# Fitting a minibinder to a hydrophobic surface edged with charge

This site poses a mixed chemical problem: a binder must cover exposed phenylalanines, valines and prolines while accommodating the arginines and glutamate among them. The target is a mycothiol-dependent maleylpyruvate isomerase metal-binding domain-containing protein from Actinomycetes, and the binder has 70 residues. All structures and outcomes here are computed, not measured in any assay.

Target sequence: MDDRTAIWRAVHEERRRLASDLQGISPEEWQTPSLCHGWSVHDVVAHLTDSALTTRLGFVRQMVGARFDFDRANEEGVAKRKGTDPVQTLDAFRATAARTCSPPAPIATRLVEAYVHGEDIRRPLGIHHAYPMEPVMMALTYMVRASAEFGGGRERARGLRLCPPPPEGQIGDGPEVRGEPIAPLLAVSGRPTSPGELTGEGAAVLAARR

Starting binder: MTNLEVLQEAHRMFYGLVKAKGAKELEKKMNAIGKETKKVEKEKDPKKKSEGADKLLIQTIEVHFELAFV

Backbone model:
Amino acid sequence: MDDRTAIWRAVHEERRRLASDLQGISPEEWQTPSLCHGWSVHDVVAHLTDSALTTRLGFVRQMVGARFDFDRANEEGVAKRKGTDPVQTLDAFRATAARTCSPPAPIATRLVEAYVHGEDIRRPLGIHHAYPMEPVMMALTYMVRASAEFGGGRERARGLRLCPPPPEGQIGDGPEVRGEPIAPLLAVSGRPTSPGELTGEGAAVLAARR
Amino acid sequence: MTNLEVLQEAHRMFYGLVKAKGAKELEKKMNAIGKETKKVEKEKDPKKKSEGADKLLIQTIEVHFELAFV
Repeated sequence: MDDRTAIWRAVHEERRRLASDLQGISPEEWQTPSLCHGWSVHDVVAHLTDSALTTRLGFVRQMVGARFDFDRANEEGVAKRKGTDPVQTLDAFRATAARTCSPPAPIATRLVEAYVHGEDIRRPLGIHHAYPMEPVMMALTYMVRASAEFGGGRERARGLRLCPPPPEGQIGDGPEVRGEPIAPLLAVSGRPTSPGELTGEGAAVLAARR
Repeated sequence: MTNLEVLQEAHRMFYGLVKAKGAKELEKKMNAIGKETKKVEKEKDPKKKSEGADKLLIQTIEVHFELAFV
């Protein structure tokens, strides 16, 4: 199975699991602030729906129209997909599960979207999820290379050695940051992690870069 | 905006960013796109013109995203 096929398989599985996790949550839970600043759980689901429905060319036209202000384009996409009824928003999201629309950007960005925004939703709701080790490592590898200007985590990860549990390999050099791959992925993405999720000499350094 | 107008604007904006960062390999790619854009400007078949502009627009954005790793 080539990398592109494996990545889309992982993304499609994550979309299905997220939709299942959100089945039946209360109206109040839909309004819970996510880890994505300024967005509720409902907003993040609308964003994921918009991303899954936006063709490569549609993405580019959105970006030109927004003068390459990614936050503005994302807000416009949220507004387009978010209705007043979160159940309808969830149904629309579930219907996108097998879509392969993506921006003309590295395909690993689809894994970042799925896992980071999955956690933006799940953590505030107290929902636990077991992430697959290898696809999350692919997302983390992308994030440590990509600059923050492009939504990456290179600056936050600079000078640190990210050490997931064996058998996964380490990324970078410097003070150790130990944790399951999802935790350093969130941290390099500028999100908070729970006490004890990240350990090692570099953990406090990474947390301070948020 | 027409597909060509979108391409012309995106190419201008992103070429400027590539030049400001001194990314010589990406400048070469932007120059090549610029040459192909001139060919699309001269295309008389509206369908071929629109399709050519879309193809070059996607290439322009792909070159821009390479700046993430510079």

Each round alters the working design, the best so far, and is judged against it.

## The two contacting helices

Round 1 changes Glu9 to Trp in binder helix 1, and the result is predicted to bind more strongly. A salt bridge to target Arg67 gives way to packing against target Phe68, although contacts also shift elsewhere, so the ring may not be the whole explanation. Trp9 is carried forward.

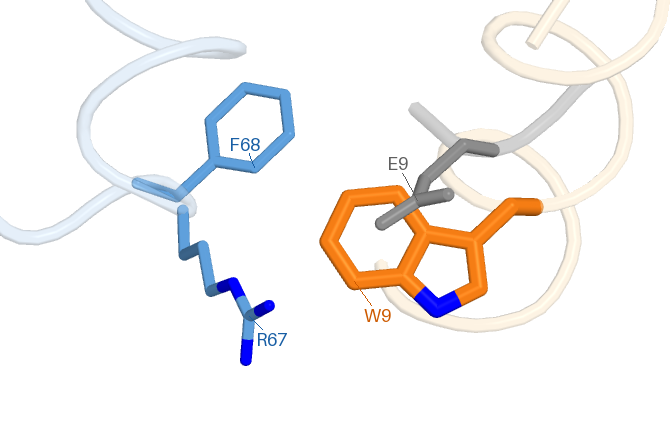
Glu9 to Trp near target Arg67 and Phe68, with the old side chain gray, the new one orange and target residues blue. These views use one predicted model apiece and draw its polar contacts as dashes; a bond that most other predictions lack is treated as absent in the text.

Round 2 evaluates Asp54 to Ala in binder helix 3, giving a far looser binder in the prediction. Both side chains touch target Leu57. The aspartate pairs with target Arg61 in the starting model, so its charge may matter in this background, but the contacts do not explain so large a drop. Asp54 stays.

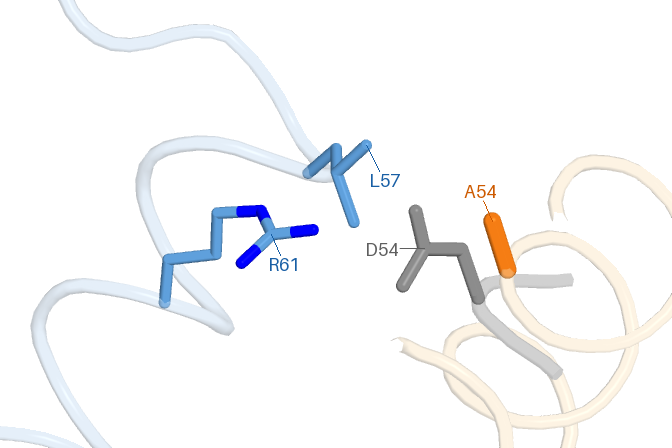
Asp54 to Ala beside target Leu57 and Arg61.

Round 3, Phe14 to Val in helix 1, is probably tighter than the working design. Valine still reaches target Phe68, and binder Trp9 now also meets target Val64 and Arg67. A smaller side chain may let the helix settle differently. Val14 is kept.

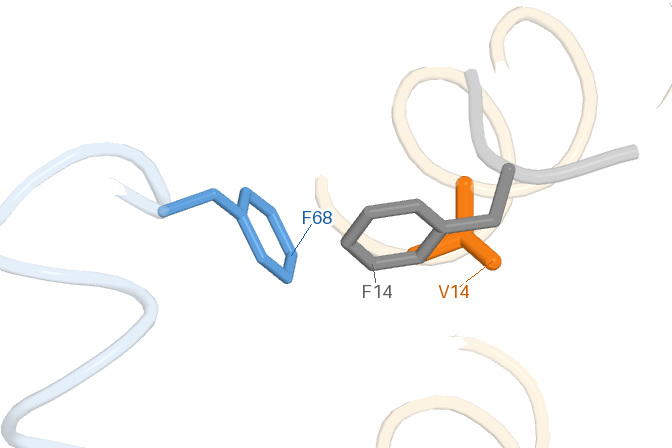
Phe14 to Val beside target Phe68.

In round 4, Trp9 to Glu with Phe65 to Met is expected to leave affinity about intact. Glu9 recovers its salt bridge to target Arg67. In helix 3, Met65 retains the ring's contacts with target Phe59, Phe70 and Ala105 but loses Pro104. The swaps could be neutral or could offset each other, and neither is adopted.

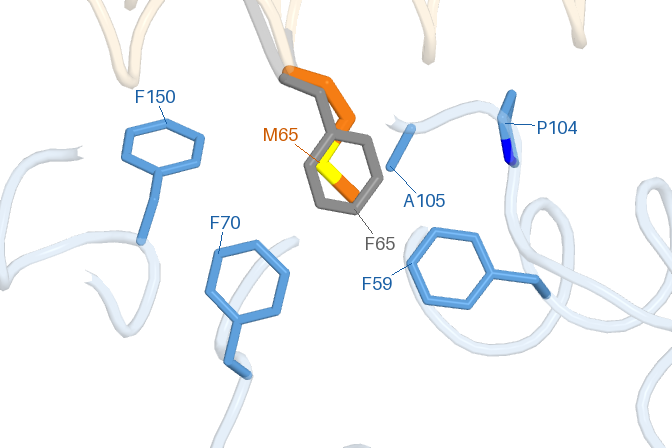
Phe65 to Met among target Phe59, Phe70, Pro104, Ala105 and Phe150.

Round 5 takes binder Leu57 to Ala in helix 3, and computed affinity increases. Alanine only grazes target Val60, where leucine rested. Binder Met1, Ala10 and Ile58 pick up target Val64, Phe68 and Pro104 respectively, while Asp54 loses a salt bridge to target Arg61. Trimming plausibly lets other side chains seat better, and Ala57 joins the working design.

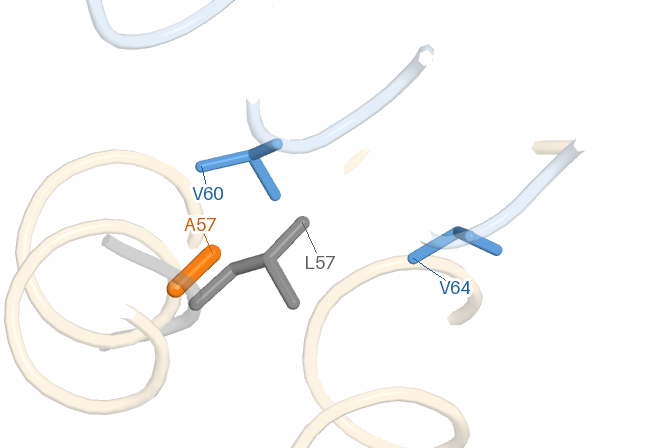
Binder Leu57 to Ala near target Val60 and Val64.

## The binder's ends and the aromatic patch

Round 6 alters Asn3 to Trp at the start of helix 1, and the modelled grip loosens. The indole lies against target Leu57, Val60 and Arg61, but the hydrogen bond to that arginine goes, as does binder Met1's contact with target Val64. The added bulk apparently fails to repay what it displaces. Asn3 stays.

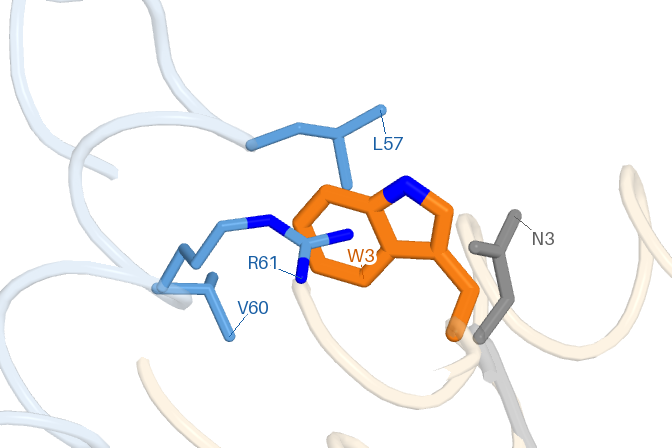
Asn3 to Trp against target Leu57, Val60 and Arg61.

With Phe69 changed to Tyr at the end of helix 3 in round 7, the binder is predicted to hold about as strongly. Either ring sits against target Pro106, Tyr142, Arg145 and Ala146. An added backbone hydrogen bond to target Arg154 brings no evident benefit, and Phe69 remains.

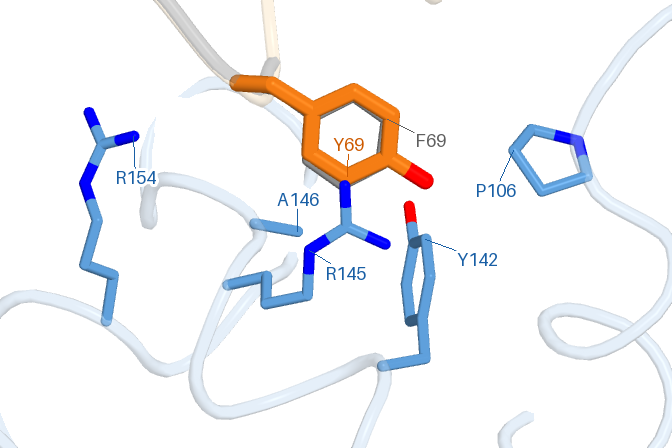
Phe69 to Tyr among target Pro106, Tyr142, Arg145, Ala146 and Arg154.

Round 8 tests Ala10 to Tyr in helix 1, and the computed binding is far looser. Tyrosine still meets target Phe68, but binder Met1 and Trp9 leave target Val64, and Asn3 loses its hydrogen bond to target Arg61. A large ring where a methyl fitted probably pushes the helix out of position. Ala10 stays.

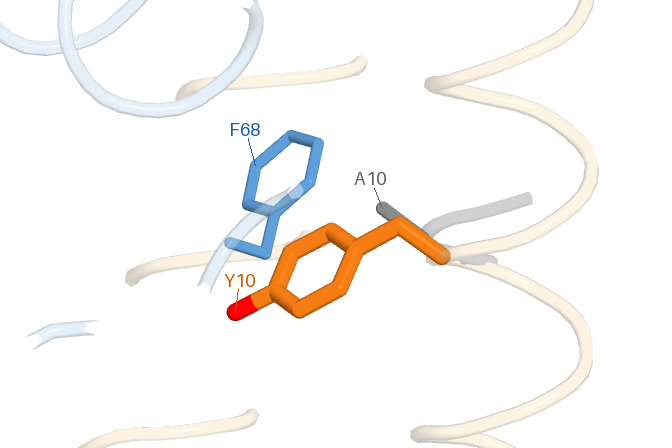
Ala10 to Tyr beside target Phe68, with the old binder laid onto the new pose.

Round 9, Met1 to Tyr with His64 to Asn, is probably looser than the working design. At the binder's N-terminus, Tyr1 keeps target Val64 and adds a backbone hydrogen bond to target Arg61. In helix 3, histidine touches target Phe68, Phe70 and Phe150, whereas asparagine reaches only Phe68. That lost coverage is a plausible cause, though the pair cannot be separated. Both are dropped.

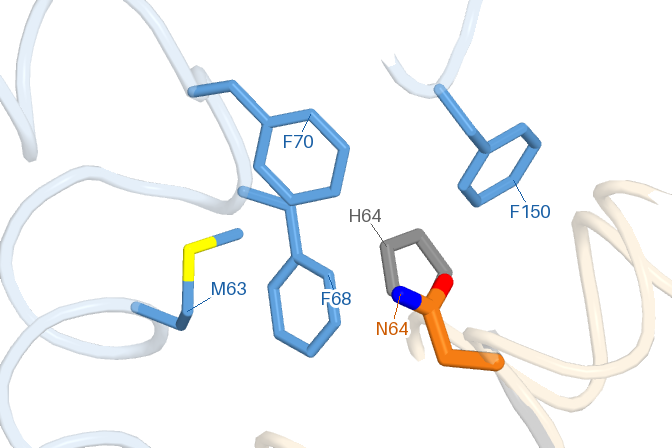
His64 to Asn among target Met63, Phe68, Phe70 and Phe150.

In round 10, His64 to Trp is expected to leave affinity much as it is. The indole keeps all three phenylalanines and extends to target Phe59 and Met63, while binder Ala10 loses target Phe68 and Phe65 trades target Phe70 for Phe150. The larger ring may simply redistribute the packing. His64 remains.

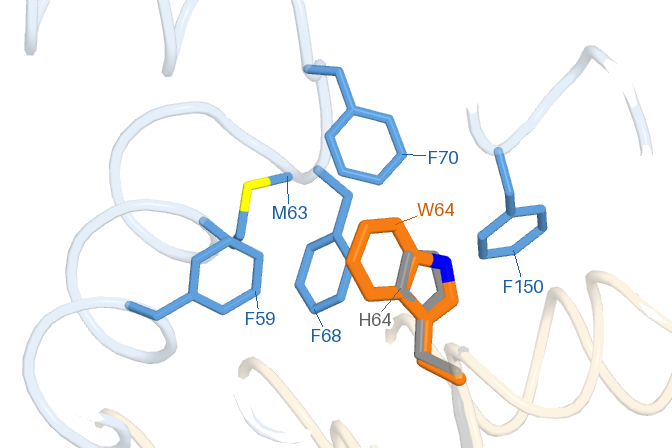
His64 to Trp among target Phe59, Met63, Phe68, Phe70 and Phe150.

Round 11 takes binder Met1 to Ala, and predicted affinity roughly matches the working design. Packing against target Val64 is exchanged for a backbone hydrogen bond to target Arg61, suggesting that the long terminal side chain is dispensable. The swap is not kept.

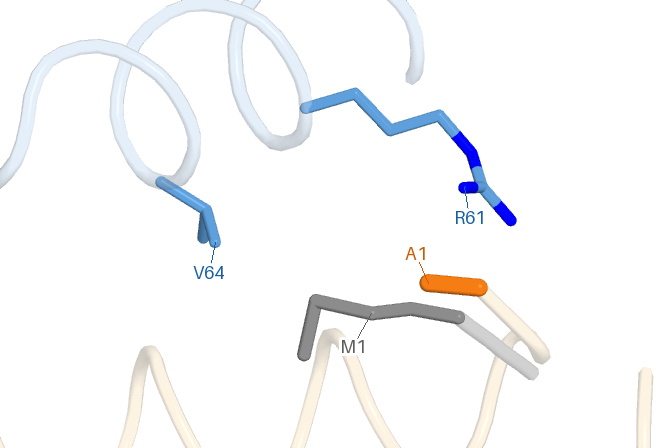
Met1 to Ala near target Arg61 and Val64.

## The charged rim and the target's loops

Round 12 alters helix 1 by Asn3 to Glu and Lys21 to Arg, leaving the modelled grip about as it was. Glu3 only brushes target Arg61, without the asparagine's hydrogen bond. Arg21 preserves the salt bridge to target Glu149, as suits another long cation. Neither is carried forward.

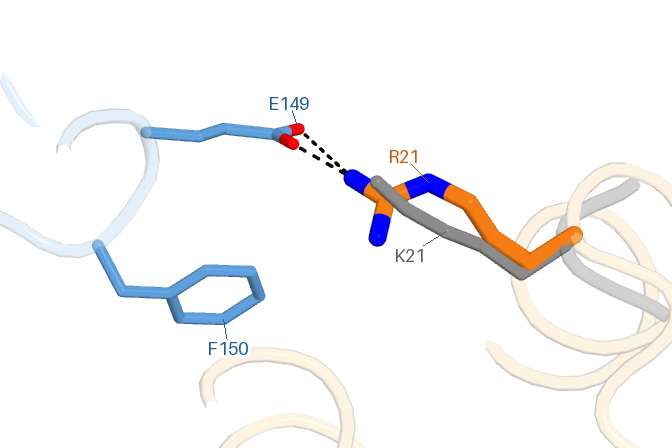
Lys21 to Arg near target Glu149 and Phe150.

With Phe65 changed to Leu and Ala68 to Val in round 13, the binder is predicted to bind far less strongly. Leu65 keeps target Pro104 and Ala105 but loses Phe59, Phe70 and Pro103. Val68 holds the backbone-to-backbone hydrogen bond with target Ser147 but loses the one to Arg154. A branched side chain may crowd this close approach of helix 3, though this round alone cannot assign the cause. Both are discarded.

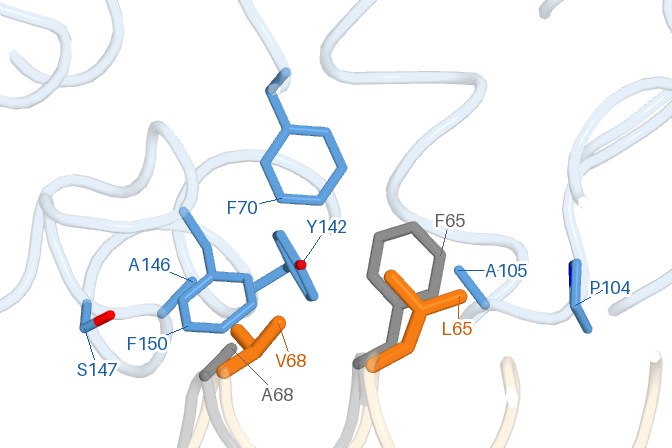
Ala68 to Val and Phe65 to Leu near target Phe70, Pro104, Ala105, Ala146, Ser147 and Phe150.

Round 14 evaluates Asn3 to Glu with Glu62 to Phe, and the computed binding is about as tight. Glu3 again scarcely reaches target Arg61. In helix 3, Phe62 replaces a salt bridge to target Arg56 with packing against target Arg56 and Ala105, while keeping Pro104. Nonpolar contact may compensate for the ion pair. The working design is unchanged.

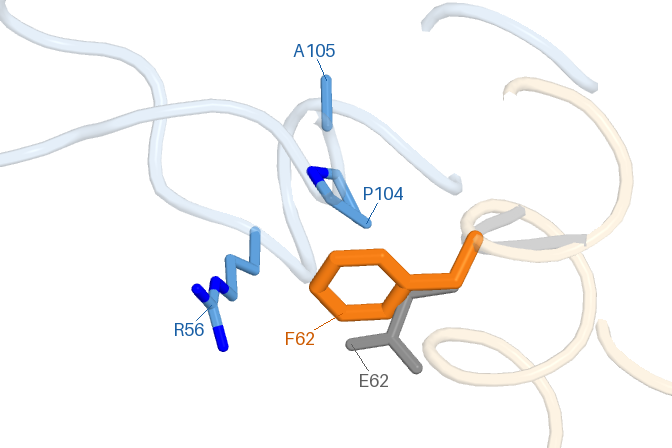
Glu62 to Phe beside target Arg56, Pro104 and Ala105.

## Across the hydrophobic face

Round 15, Trp9 to Pro in helix 1, is probably indistinguishable from the working design. Proline keeps target Val64 but loses Arg67 and Phe68, while binder Val6 gains target Val60 and Met13 gains target Arg67. Proline usually strains a helix, so the tolerance is surprising, and these neighbours may be compensating. Trp9 remains.

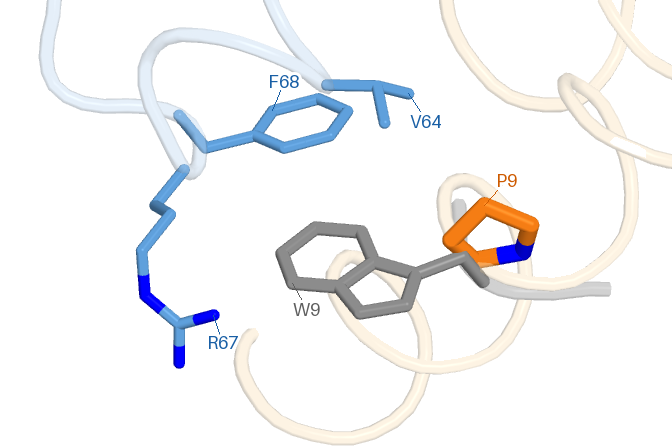
Trp9 to Pro near target Val64, Arg67 and Phe68.

In round 16, binder Phe65 to Leu alone is expected to leave affinity about intact. Leucine keeps target Phe59, Phe70, Pro104 and Ala105, missing only Pro103. The large loss in round 13 therefore points to Val68, alone or in combination with the leucine. Phe65 stays.

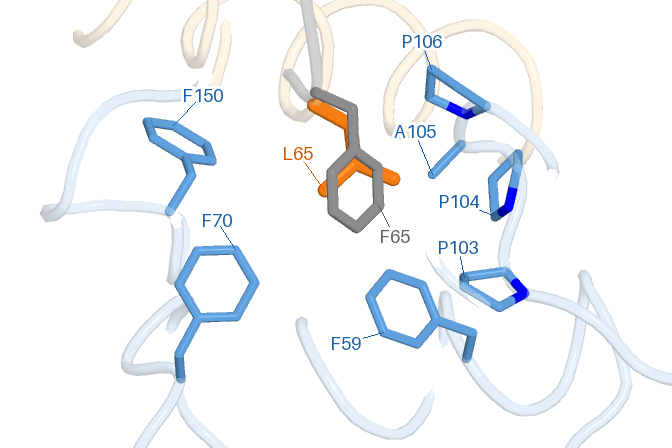
Phe65 to Leu among target Phe59, Phe70, Pro103 to Pro106, and Phe150.

Round 17 combines Asp54 to Ala with Ile61 to Gly in helix 3, and predicted affinity increases. Ala54 still touches target Leu57. Isoleucine contacts target Phe59, Val60, Phe68 and Pro104, whereas glycine only skims Val60 and Pro104. Binder Val6 gains target Val60 and Met13 gains target Val64 and Arg67, as Trp9 releases target Arg67 and Phe68.

Removing bulk may let the helices reseat, and Asp54 may be cheaper to replace than in round 2, having lost its salt bridge in round 5. Neither swap can take the credit alone, and both are kept.

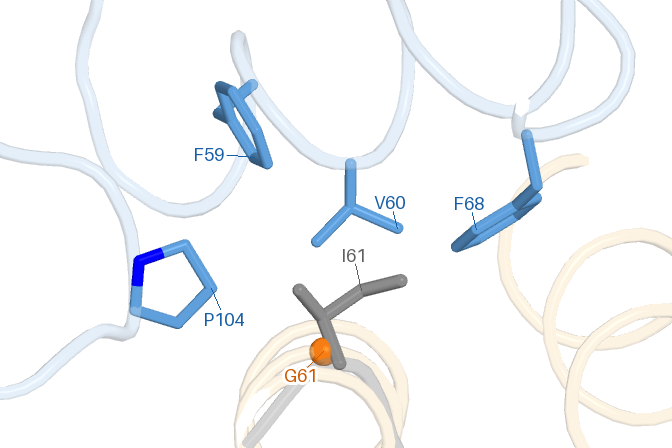
Ile61 to Gly near target Phe59, Val60, Phe68 and Pro104.

## The whole interface

The best design is that of round 17, predicted to bind far better than the start. It carries Glu9 to Trp, Phe14 to Val, Asp54 to Ala, Leu57 to Ala and Ile61 to Gly.

Final binder: MTNLEVLQWAHRMVYGLVKAKGAKELEKKMNAIGKETKKVEKEKDPKKKSEGAAKLAIQTGEVHFELAFV

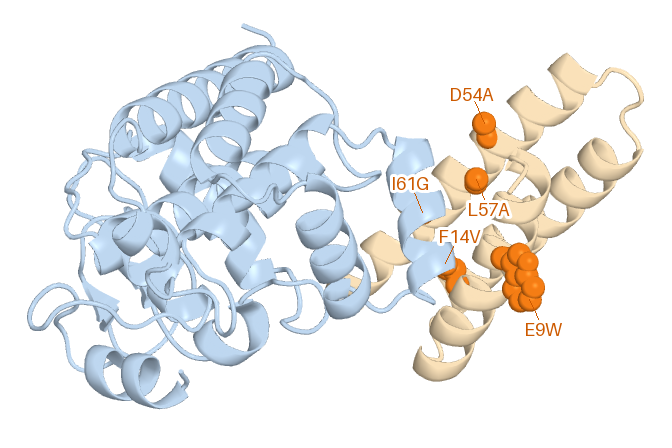
The final complex, with the target pale blue, the binder pale orange and side chains that differ from the start as orange spheres.

The predictions favor a binder that covers the target's rings and prolines with the end of helix 3. That means His or Trp at binder position 64, a sizeable hydrophobe such as Phe or Leu at 65, and Phe or Tyr at 69. Binder Ala68 fits where the backbone bonds to target Ser147 and Arg154. On helix 1, nonpolar side chains at 10, 13, 14 and 17 surround target Phe68, and Lys or Arg at 21 pairs with target Glu149. Binder positions 9 and 62 appear more permissive.

Elsewhere the models favor less bulk on the binder: Val at 14, Ala at 57, and Gly at 61 together with Ala at 54. They disfavor Trp at 3, Tyr at 10, Tyr1 with Asn64, Val68 with Leu65, and Ala54 alone in the earlier, bulkier background. On this surface, how the two helices sit together seems to matter more than how much any one side chain touches.